Scientist: Our target is a carbohydrate porin from the Enterobacter cloacae complex, possibly only one domain of it.
Target sequence: DCPTEEALIRSKLAGLAGVAGLEFNLMQRTLTVRHELPSLSPVEQALKAIGMQAVRMDQASAEQTTWIARPK
Starting binder: SNNALNVAKILLGAKTMVALAKAQAKKMTPKQIKTVTSNIVGAMGKPSEKVMDIGEDVHDKAEAKIAAGDDDNKDVVKAFRKLLKLAEKELAAQ

Folding the sequences together gives this model.
Amino acid sequence: DCPTEEALIRSKLAGLAGVAGLEFNLMQRTLTVRHELPSLSPVEQALKAIGMQAVRMDQASAEQTTWIARPK
Amino acid sequence: SNNALNVAKILLGAKTMVALAKAQAKKMTPKQIKTVTSNIVGAMGKPSEKVMDIGEDVHDKAEAKIAAGDDDNKDVVKAFRKLLKLAEKELAAQ
């Protein structure tokens, strides 16, 4: 069996020293990282290395689309 | 010691959300599909008119099931998978 995308992300990030826990939440569009790292740069670099987009919450506020209410 | 762990939240990009949603689609409720559809389309930056149209179709199907209290979400999941396939294709072209 091929691993799921979630499993691949978990495997890549679990290899980082100082990462203690990961939680994905599609409803909130978040990955929660429990960690002891002095910065999140290693996490961001690891996600980039596997071709994934990651934007920190403090940089991506107000990214909500209104397409659902789009006029006919 | 059991020191306090730091917690950080990272906003998922559209590619990651599409990949996770593909793995979970079959188990998602119409309400979850409605929300995740909005999140994916909103995160795409420049979704095509076709993505917007399919996204609206998913939204409408999900709303109908929610309003009816209908447990059968097969049509919603089918429409959602169509959205995910198209979104994945467009994101790969970026």
């Amino acid at each position: 069996d091929c691993p799921t995308e979630e499993a691949l992300i978990r495997s890549k990030l679990a290899g980082l020293a100082g990462v203690a826990g990961l939680e994905f939440n599609l409803m909130q569009r978040t990955l929660t990282v429990r960690h002891e790292l002095p910065s999140l740069s290693p996490v961001e670099q690891a996600l980039k290395a596997i071709g994934m987009q990651a934007v920190r919450m403090d940089q991506a506020s107000a990214e909500q689309t209104t397409w659902i209410a789009r006029p006919k | 010691s059991n020191n306090a762990l730091n917690v950080a939240k990272i906003l998922l990009g559209a590619k990651t959300m599409v990949a996770l949603a593909k793995a979970q689609a079959k188990k998602m409720t119409p309400k979850q599909i409605k929300t995740v559809t909005s999140n994916i389309v909103g995160a795409m930056g420049k979704p095509s008119e076709k993505v917007m149209d399919i996204g609206e179709d998913v939204h409408d199907k999900a709303e109908a099931k929610i309003a009816a209290g209908d447990d059968d979400n097969k049509d919603v999941v089918k429409a959602f998978r169509k959205l995910l396939k198209l979104a994945e294709k467009e994101l790969a072209a970026q």
Everything we say about structure or binding is a structure model's expectation, not a measurement, and real binding may differ. First mutation: L20→R. L20 is in the binder's helix 1, against the target's E6, F24 and L26. Would L20→R be a step backward for this binder?

Colleague: Yes, predicted binding worsens, so the starting design stays the parent. R20 gains a salt bridge with the target's E6 and still touches F24 and L26, but it also sits near the target's R10, a like charge. That repulsion, plus a charge beside greasy F24 and L26, may outweigh the salt bridge.

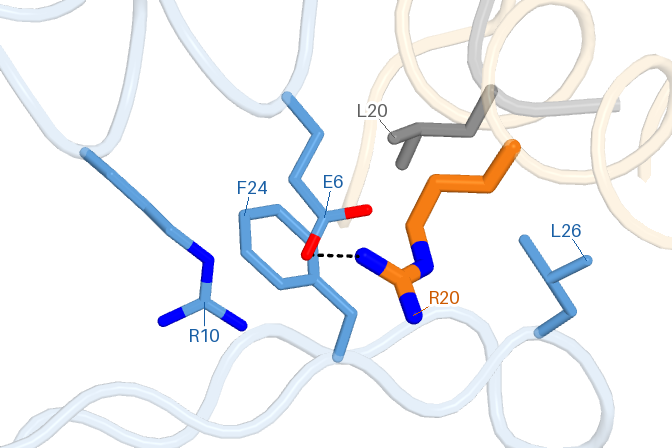
L20→R in close-up, with the old side chain gray, the new one orange and the target's E6, R10, F24 and L26 blue. Dashes in these pictures mark polar contacts in a single prediction; the description keeps to bonds found in a majority of the models.

Scientist: Next round, also in helix 1: A19→F + A21→S. A19 rests on the target's E5, while A21 only grazes the target's L26. What's the effect of A19→F + A21→S on binding to the target?

Colleague: Neutral, by prediction, and the parent is unchanged. F19 still meets E5 and S21 still just grazes L26. The larger ring finds no new partner, which probably explains the flat result.

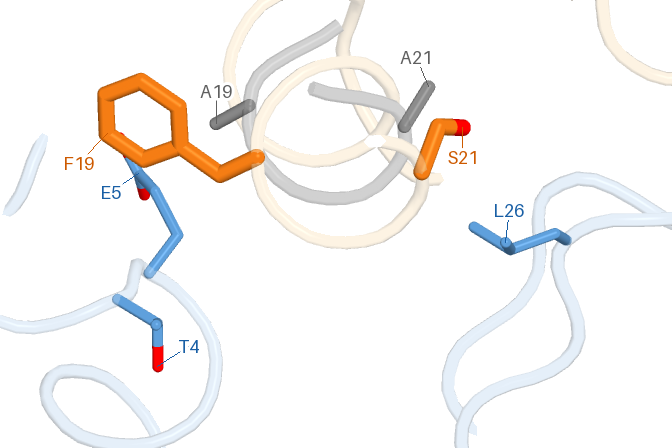
A19→F + A21→S in close-up, with the target's T4, E5 and L26.

Scientist: Now N39→Q + M52→F. N39, in helix 2, hydrogen-bonds through its side chain to the backbone of the target's L26 and M27 and leans on R29. M52, in helix 3, covers the target's W67 and R70. Will N39→Q + M52→F let the binder engage the target more strongly?

Colleague: Yes, more strongly, the model predicts, and this double mutant becomes the new parent. Q39 keeps the hydrogen bond to M27's backbone and the contact with R29, but loses the one to L26. F52 keeps R70 but no longer meets W67. The contacts don't account for the gain, and the round can't say which mutation earned it.

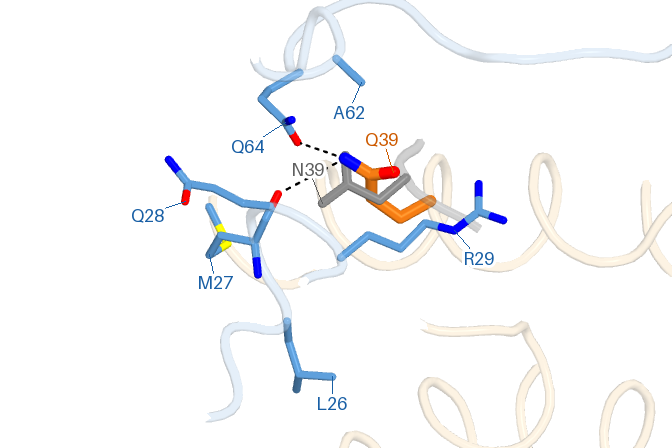
N39→Q in close-up, with the target's L26, M27, Q28, R29, A62 and Q64.

Scientist: Back to position 20 on the new parent, where L20 still covers the target's E6, F24 and L26. Real talk, is L20→Y bad news for binding?

Colleague: Yes, predicted binding suffers, and the parent stays. Y20 reaches the same three target residues, so the contact list doesn't explain the loss. Tyrosine is bulkier and more polar than leucine, as arginine is, and perhaps this spot has no room for that.

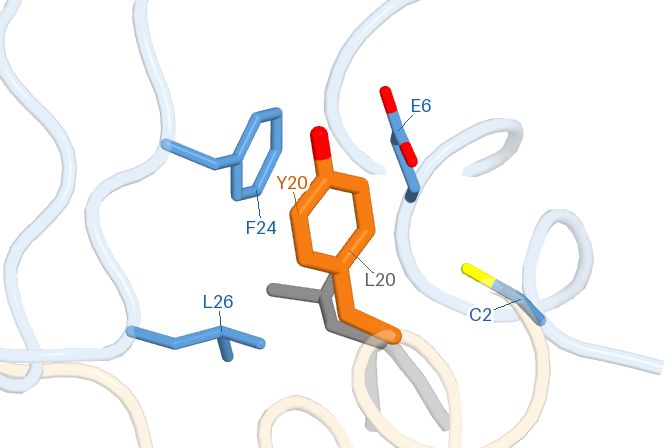
L20→Y in close-up, with the target's C2, E6, F24 and L26.

Scientist: Then M17→L + T35→N. M17, in helix 1, lies over the target's L26 and R29. T35, in helix 2, touches the target's M27. True or false: M17→L + T35→N makes the binder a weaker binder of the target.

Colleague: True, it is predicted to become weaker, so the parent holds. L17 keeps R29 but gives up L26, while N35 still touches M27. Nearby, the binder's L12 loses one of its backbone hydrogen bonds to R29. Leucine's different shape may cover L26 less well, though the two mutations weren't separated.

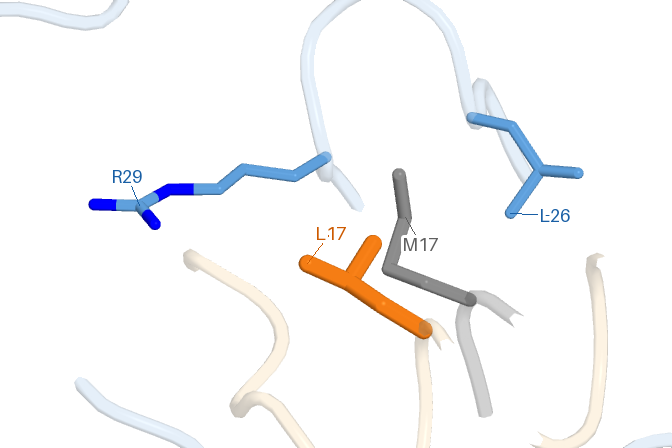
M17→L in close-up, with the target's L26 and R29.

Scientist: On to strand 1 and L11→V. L11 packs against the target's R29 and M57, and its backbone pairs with V55. Would L11→V be a step backward for this binder?

Colleague: Yes, binding is expected to worsen, and the parent remains. Oddly, V11 keeps all those contacts and adds the target's A60, so the contacts don't explain the loss. Valine is smaller, and may simply fill the space less well.

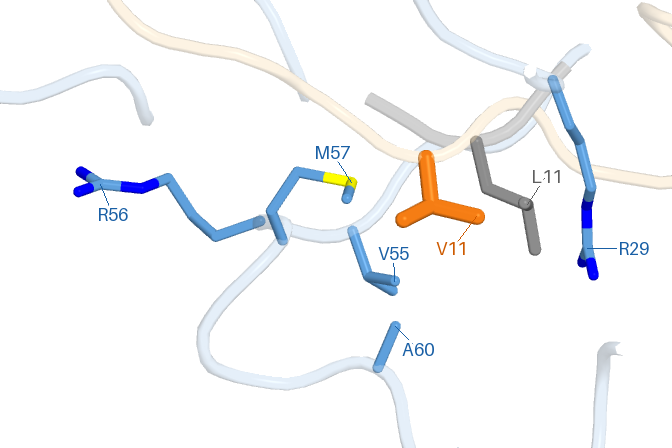
L11→V in close-up, with the target's R29, V55, R56, M57 and A60.

Scientist: Next, L12→V + T16→R. L12, in strand 1, packs on the target's F24, R29, T30 and L31, with backbone hydrogen bonds to R29. T16, in helix 1, hydrogen-bonds to the target's E5. What's the effect of L12→V + T16→R on binding to the target?

Colleague: Negative, and by a large margin in the predictions. The parent stays. The model no longer settles on one way for the binder to sit, so there are no new contacts worth reading. An arginine near E5 looks reasonable on charge alone, yet the pair fails, and we can't tell which mutation is to blame.

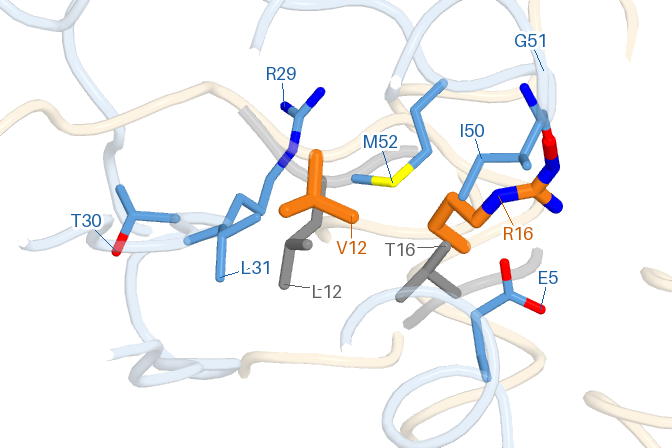
L12→V + T16→R in close-up, with the target's E5, R29, T30, L31, I50, G51 and M52.

Scientist: I10→F, then, still in strand 1. I10's backbone pairs with the target's L31, and its side chain meets L47. Will I10→F let the binder engage the target more strongly?

Colleague: Yes, the model expects stronger binding, and I10→F is carried forward as the new parent. F10 keeps the pairing with L31 and the contact with L47, and now also reaches the target's V33, L40, V43, E44, A54, V55 and R56. The likely reason is size: a large, greasy ring covers much more of a mostly nonpolar patch.

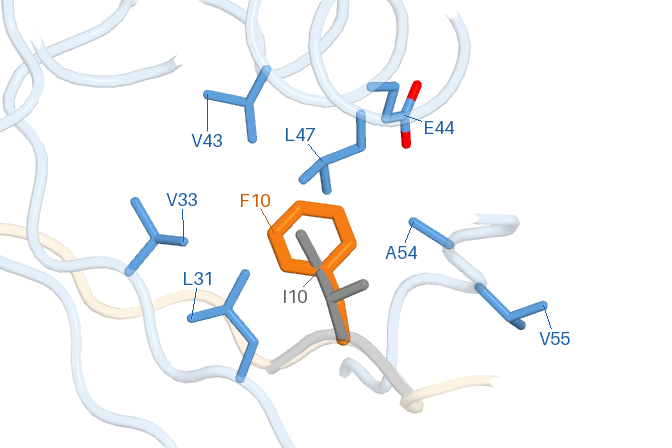
I10→F in close-up, with the target's L31, V33, V43, E44, L47, A54 and V55.

Scientist: Two residues earlier is A8, whose backbone pairs with the target's V33 while its side chain touches L40. Real talk, is A8→P bad news for binding?

Colleague: Yes, predicted binding suffers, and the parent is kept. P8 holds on to the V33 pairing and L40, and adds side-chain contacts with V33 and H35, so the contacts alone would not have warned us. Proline's stiff ring is often awkward in a strand, which may be the cost.

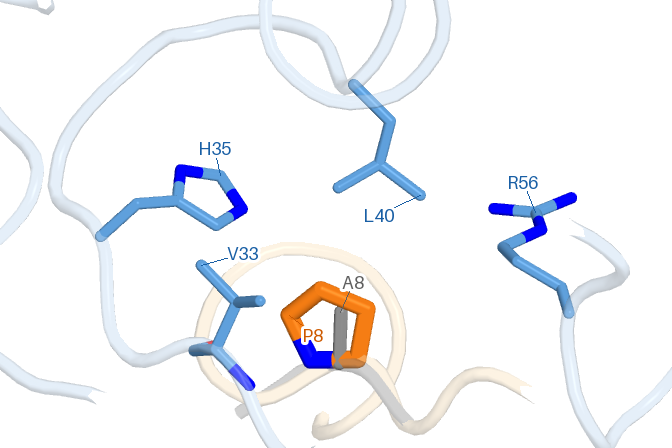
A8→P in close-up, with the target's V33, H35, L40 and R56.

Scientist: Now T16→F + E56→D. T16 touches the target's M52 in this parent, and E56, in helix 3, barely reaches W67 and R70. True or false: T16→F + E56→D makes the binder a weaker binder of the target.

Colleague: False, it becomes a stronger binder by prediction, and the new parent. F16 now packs among the target's I9, L31, L47, M52 and A54, while D56 hydrogen-bonds to R70's backbone. Elsewhere, the binder's K22 forms a salt bridge with the target's E5. F16 burying itself in a nonpolar pocket is a plausible cause, but D56 may share the credit.

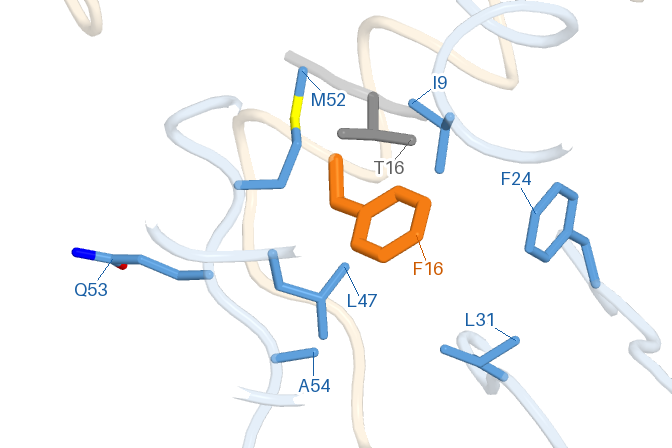
T16→F in close-up, with the target's I9, F24, L31, L47, M52, Q53 and A54.

Scientist: L12→K + G13→S next. L12 still covers the target's R29, T30 and L31 and bonds to R29 through its backbone. G13, in the loop that follows, pairs backbone to backbone with the target's Q53. Would L12→K + G13→S be a step backward for this binder?

Colleague: Yes, a big one: predicted binding falls sharply, and the parent stands. The model again finds no dependable placement, so the new contacts can't be read. One plausible problem is K12's positive charge next to the target's R29.

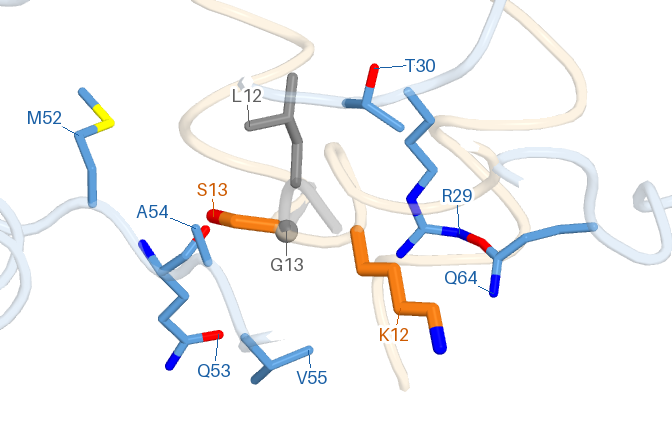
L12→K + G13→S laid onto the earlier design's pose, with the target's R29, T30, M52, Q53, A54, V55 and Q64.

Scientist: And F10→N + K22→N? F10 pairs with the target's L31 and covers V33, V43, A54, V55 and R56, while K22 holds its salt bridge with E5. What's the effect of F10→N + K22→N on binding to the target?

Colleague: Negative, with a large predicted drop, so the parent is unchanged. Here too the binder's placement becomes uncertain. N10 is small and polar where the target offers mostly nonpolar surface, and N22 has no charge to offer E5. Either loss could matter.

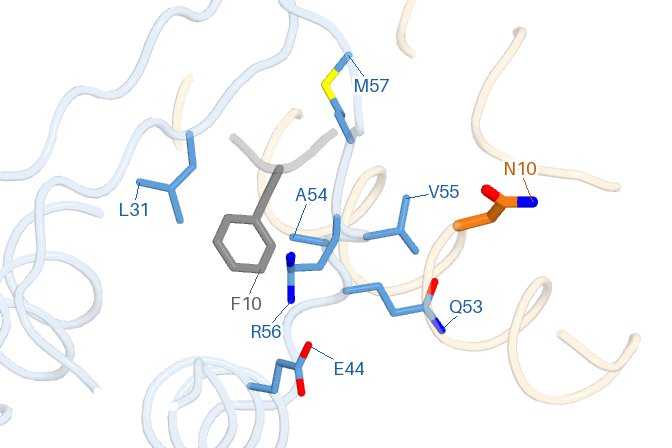
F10→N laid onto the earlier design's pose, with the target's L31, E44, Q53, A54, V55, R56 and M57.

Scientist: Then L5→Y + F16→D. L5, in the loop before strand 1, touches the target's A20, H35 and E36. F16 sits among I9, L31, L47, M52 and A54. Will L5→Y + F16→D let the binder engage the target more strongly?

Colleague: No, less strongly, the model predicts, and the parent stays. Y5 keeps A20 and E36 but loses H35. D16 keeps only M52 and lies near the target's E5, a like charge. Trading a greasy ring for a negative charge there is the likelier culprit, though Y5 isn't cleared.

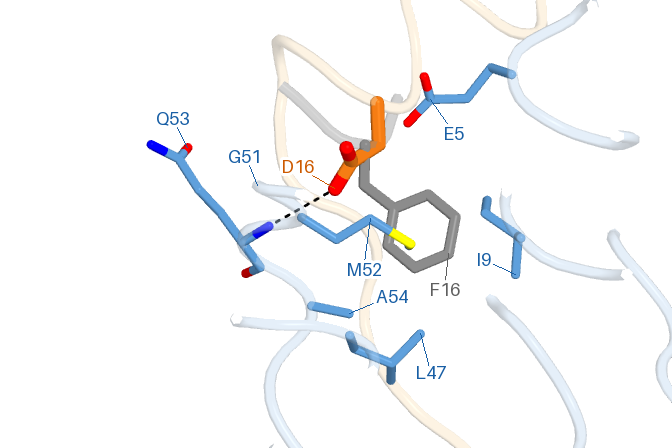
F16→D in close-up, with the target's E5, I9, L47, G51, M52, Q53 and A54.

Scientist: Position 5 again, with L5→Q + S38→L. L5 has the same three neighbors, and S38, in helix 2, hydrogen-bonds to the backbone of the target's W67 through both its side chain and its own backbone. Real talk, is L5→Q + S38→L bad news for binding?

Colleague: Yes, binding is predicted to suffer, and the parent holds. Q5 swaps its packing for a hydrogen bond to the target's R34, and L38 has no lasting contact with the target. Leucine's side chain can't hydrogen-bond as serine's does, which may explain part of the loss, but Q5 could contribute too.

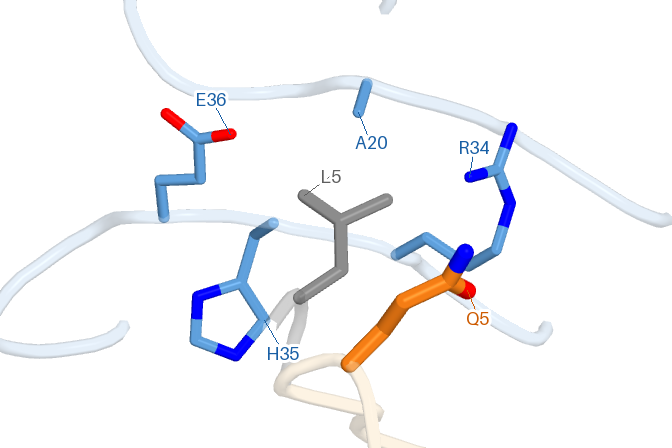
L5→Q in close-up, with the target's A20, R34, H35 and E36.

Scientist: What about L5→V by itself, against those same A20, H35 and E36? True or false: L5→V makes the binder a weaker binder of the target.

Colleague: False; its predicted binding barely shifts, and the parent remains. V5 keeps H35, picks up the target's R34, and drops A20 and E36. Valine is still nonpolar, so this edge position probably tolerates a modest trim.

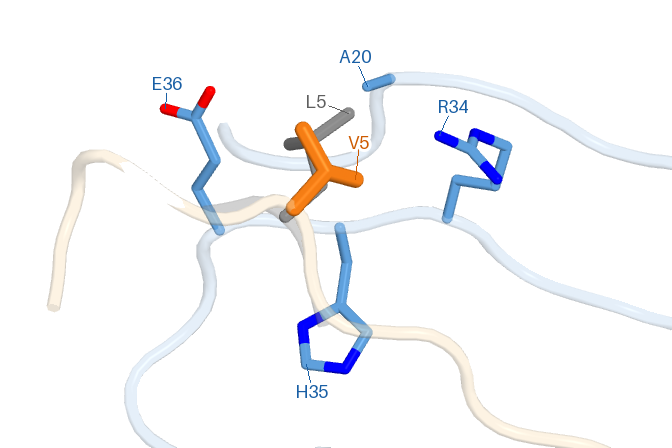
L5→V in close-up, with the target's A20, R34, H35 and E36.

Scientist: F10→V + G42→E, then. F10 has the broad contacts you described, and G42, in helix 2, barely meets the target's W67. Would F10→V + G42→E be a step backward for this binder?

Colleague: Yes, and a large one by prediction. The parent stays. V10 keeps the backbone pairing with L31, but its side chain now meets only the target's A54. E42 just grazes R29, and the salt bridge between the binder's K22 and the target's E5 disappears. Valine is probably too small to cover the patch, though E42 may add to the damage.

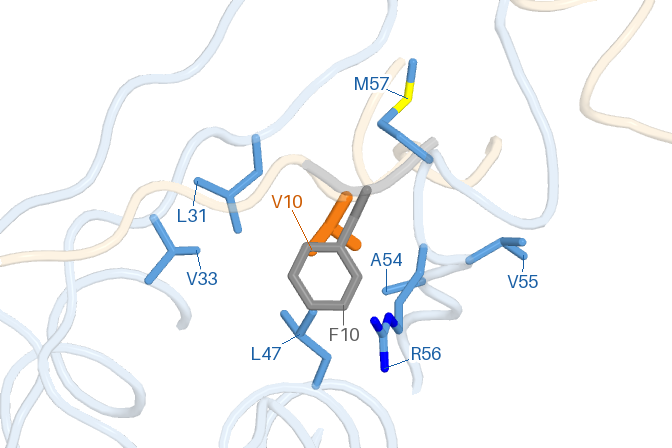
F10→V in close-up, with the target's L31, V33, L47, A54, V55, R56 and M57.

Scientist: Last, A8→G + G13→S. A8 pairs with the target's V33 and touches L40, and G13 pairs with Q53. What's the effect of A8→G + G13→S on binding to the target?

Colleague: Neutral, as far as the model can tell, so the parent survives. G8 keeps the V33 pairing but loses L40. S13 keeps the Q53 pairing and adds a side-chain hydrogen bond to Q53's backbone. The small loss and small gain may cancel. It also suggests that G13→S wasn't the main problem when it came with L12→K.

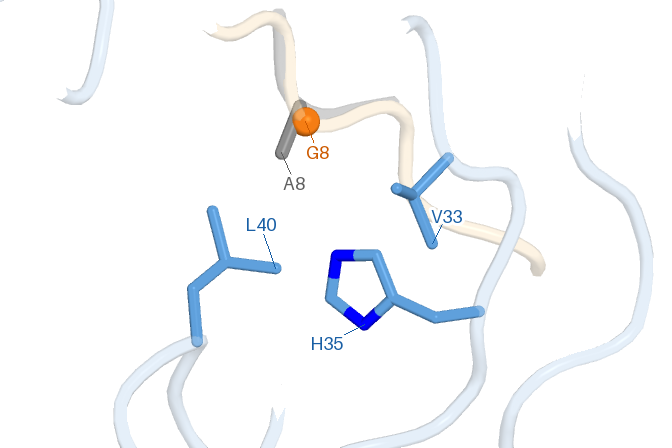
A8→G in close-up, with the target's V33, H35 and L40.

Scientist: So which design finishes on top?

Colleague: The parent from the T16→F + E56→D round. It carries I10→F, T16→F, N39→Q, M52→F and E56→D, and is predicted to bind far better than the start.
Final binder: SNNALNVAKFLLGAKFMVALAKAQAKKMTPKQIKTVTSQIVGAMGKPSEKVFDIGDDVHDKAEAKIAAGDDDNKDVVKAFRKLLKLAEKELAAQ

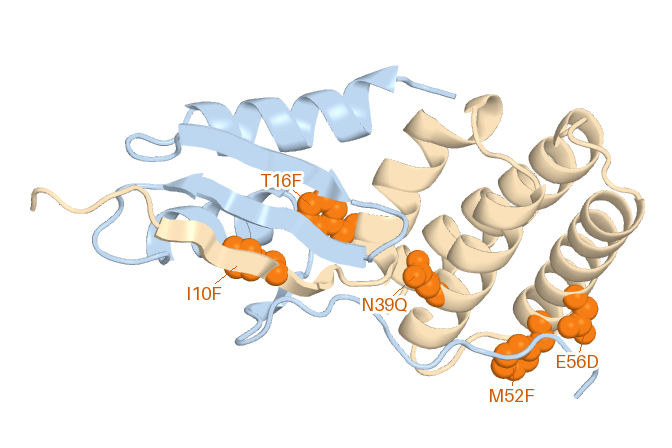
The whole final complex, with the target pale blue, the binder pale orange and the side chains that differ from the start as orange spheres.

Scientist: What does this target want from a binder, then?

Colleague: Above all, the predictions favor a large, greasy side chain at position 10, over the target's V33, V43, A54 and V55. Phenylalanine beat isoleucine there on its own, while valine and asparagine did far worse, each with a partner mutation. Position 16 also favors phenylalanine, among I9, L31, L47, M52 and A54; aspartate and arginine did badly, though every test there was paired.

Keep leucine at 11 and 20, where every single swap tried was predicted to hurt. Keep it at 12 too, beside the target's R29, though both tests there had partners. Position 8 should stay small and avoid proline. Position 5 accepts valine, while tyrosine and glutamine remain doubtful.

Around the edge, polar groups seem useful: S38 at W67's backbone, Q39 at M27's, D56 at R70's, and K22 facing E5. None of those was tested alone, so hold them more loosely. And don't trust contacts by themselves: L20→Y, L11→V and A8→P kept theirs and were still predicted to bind worse.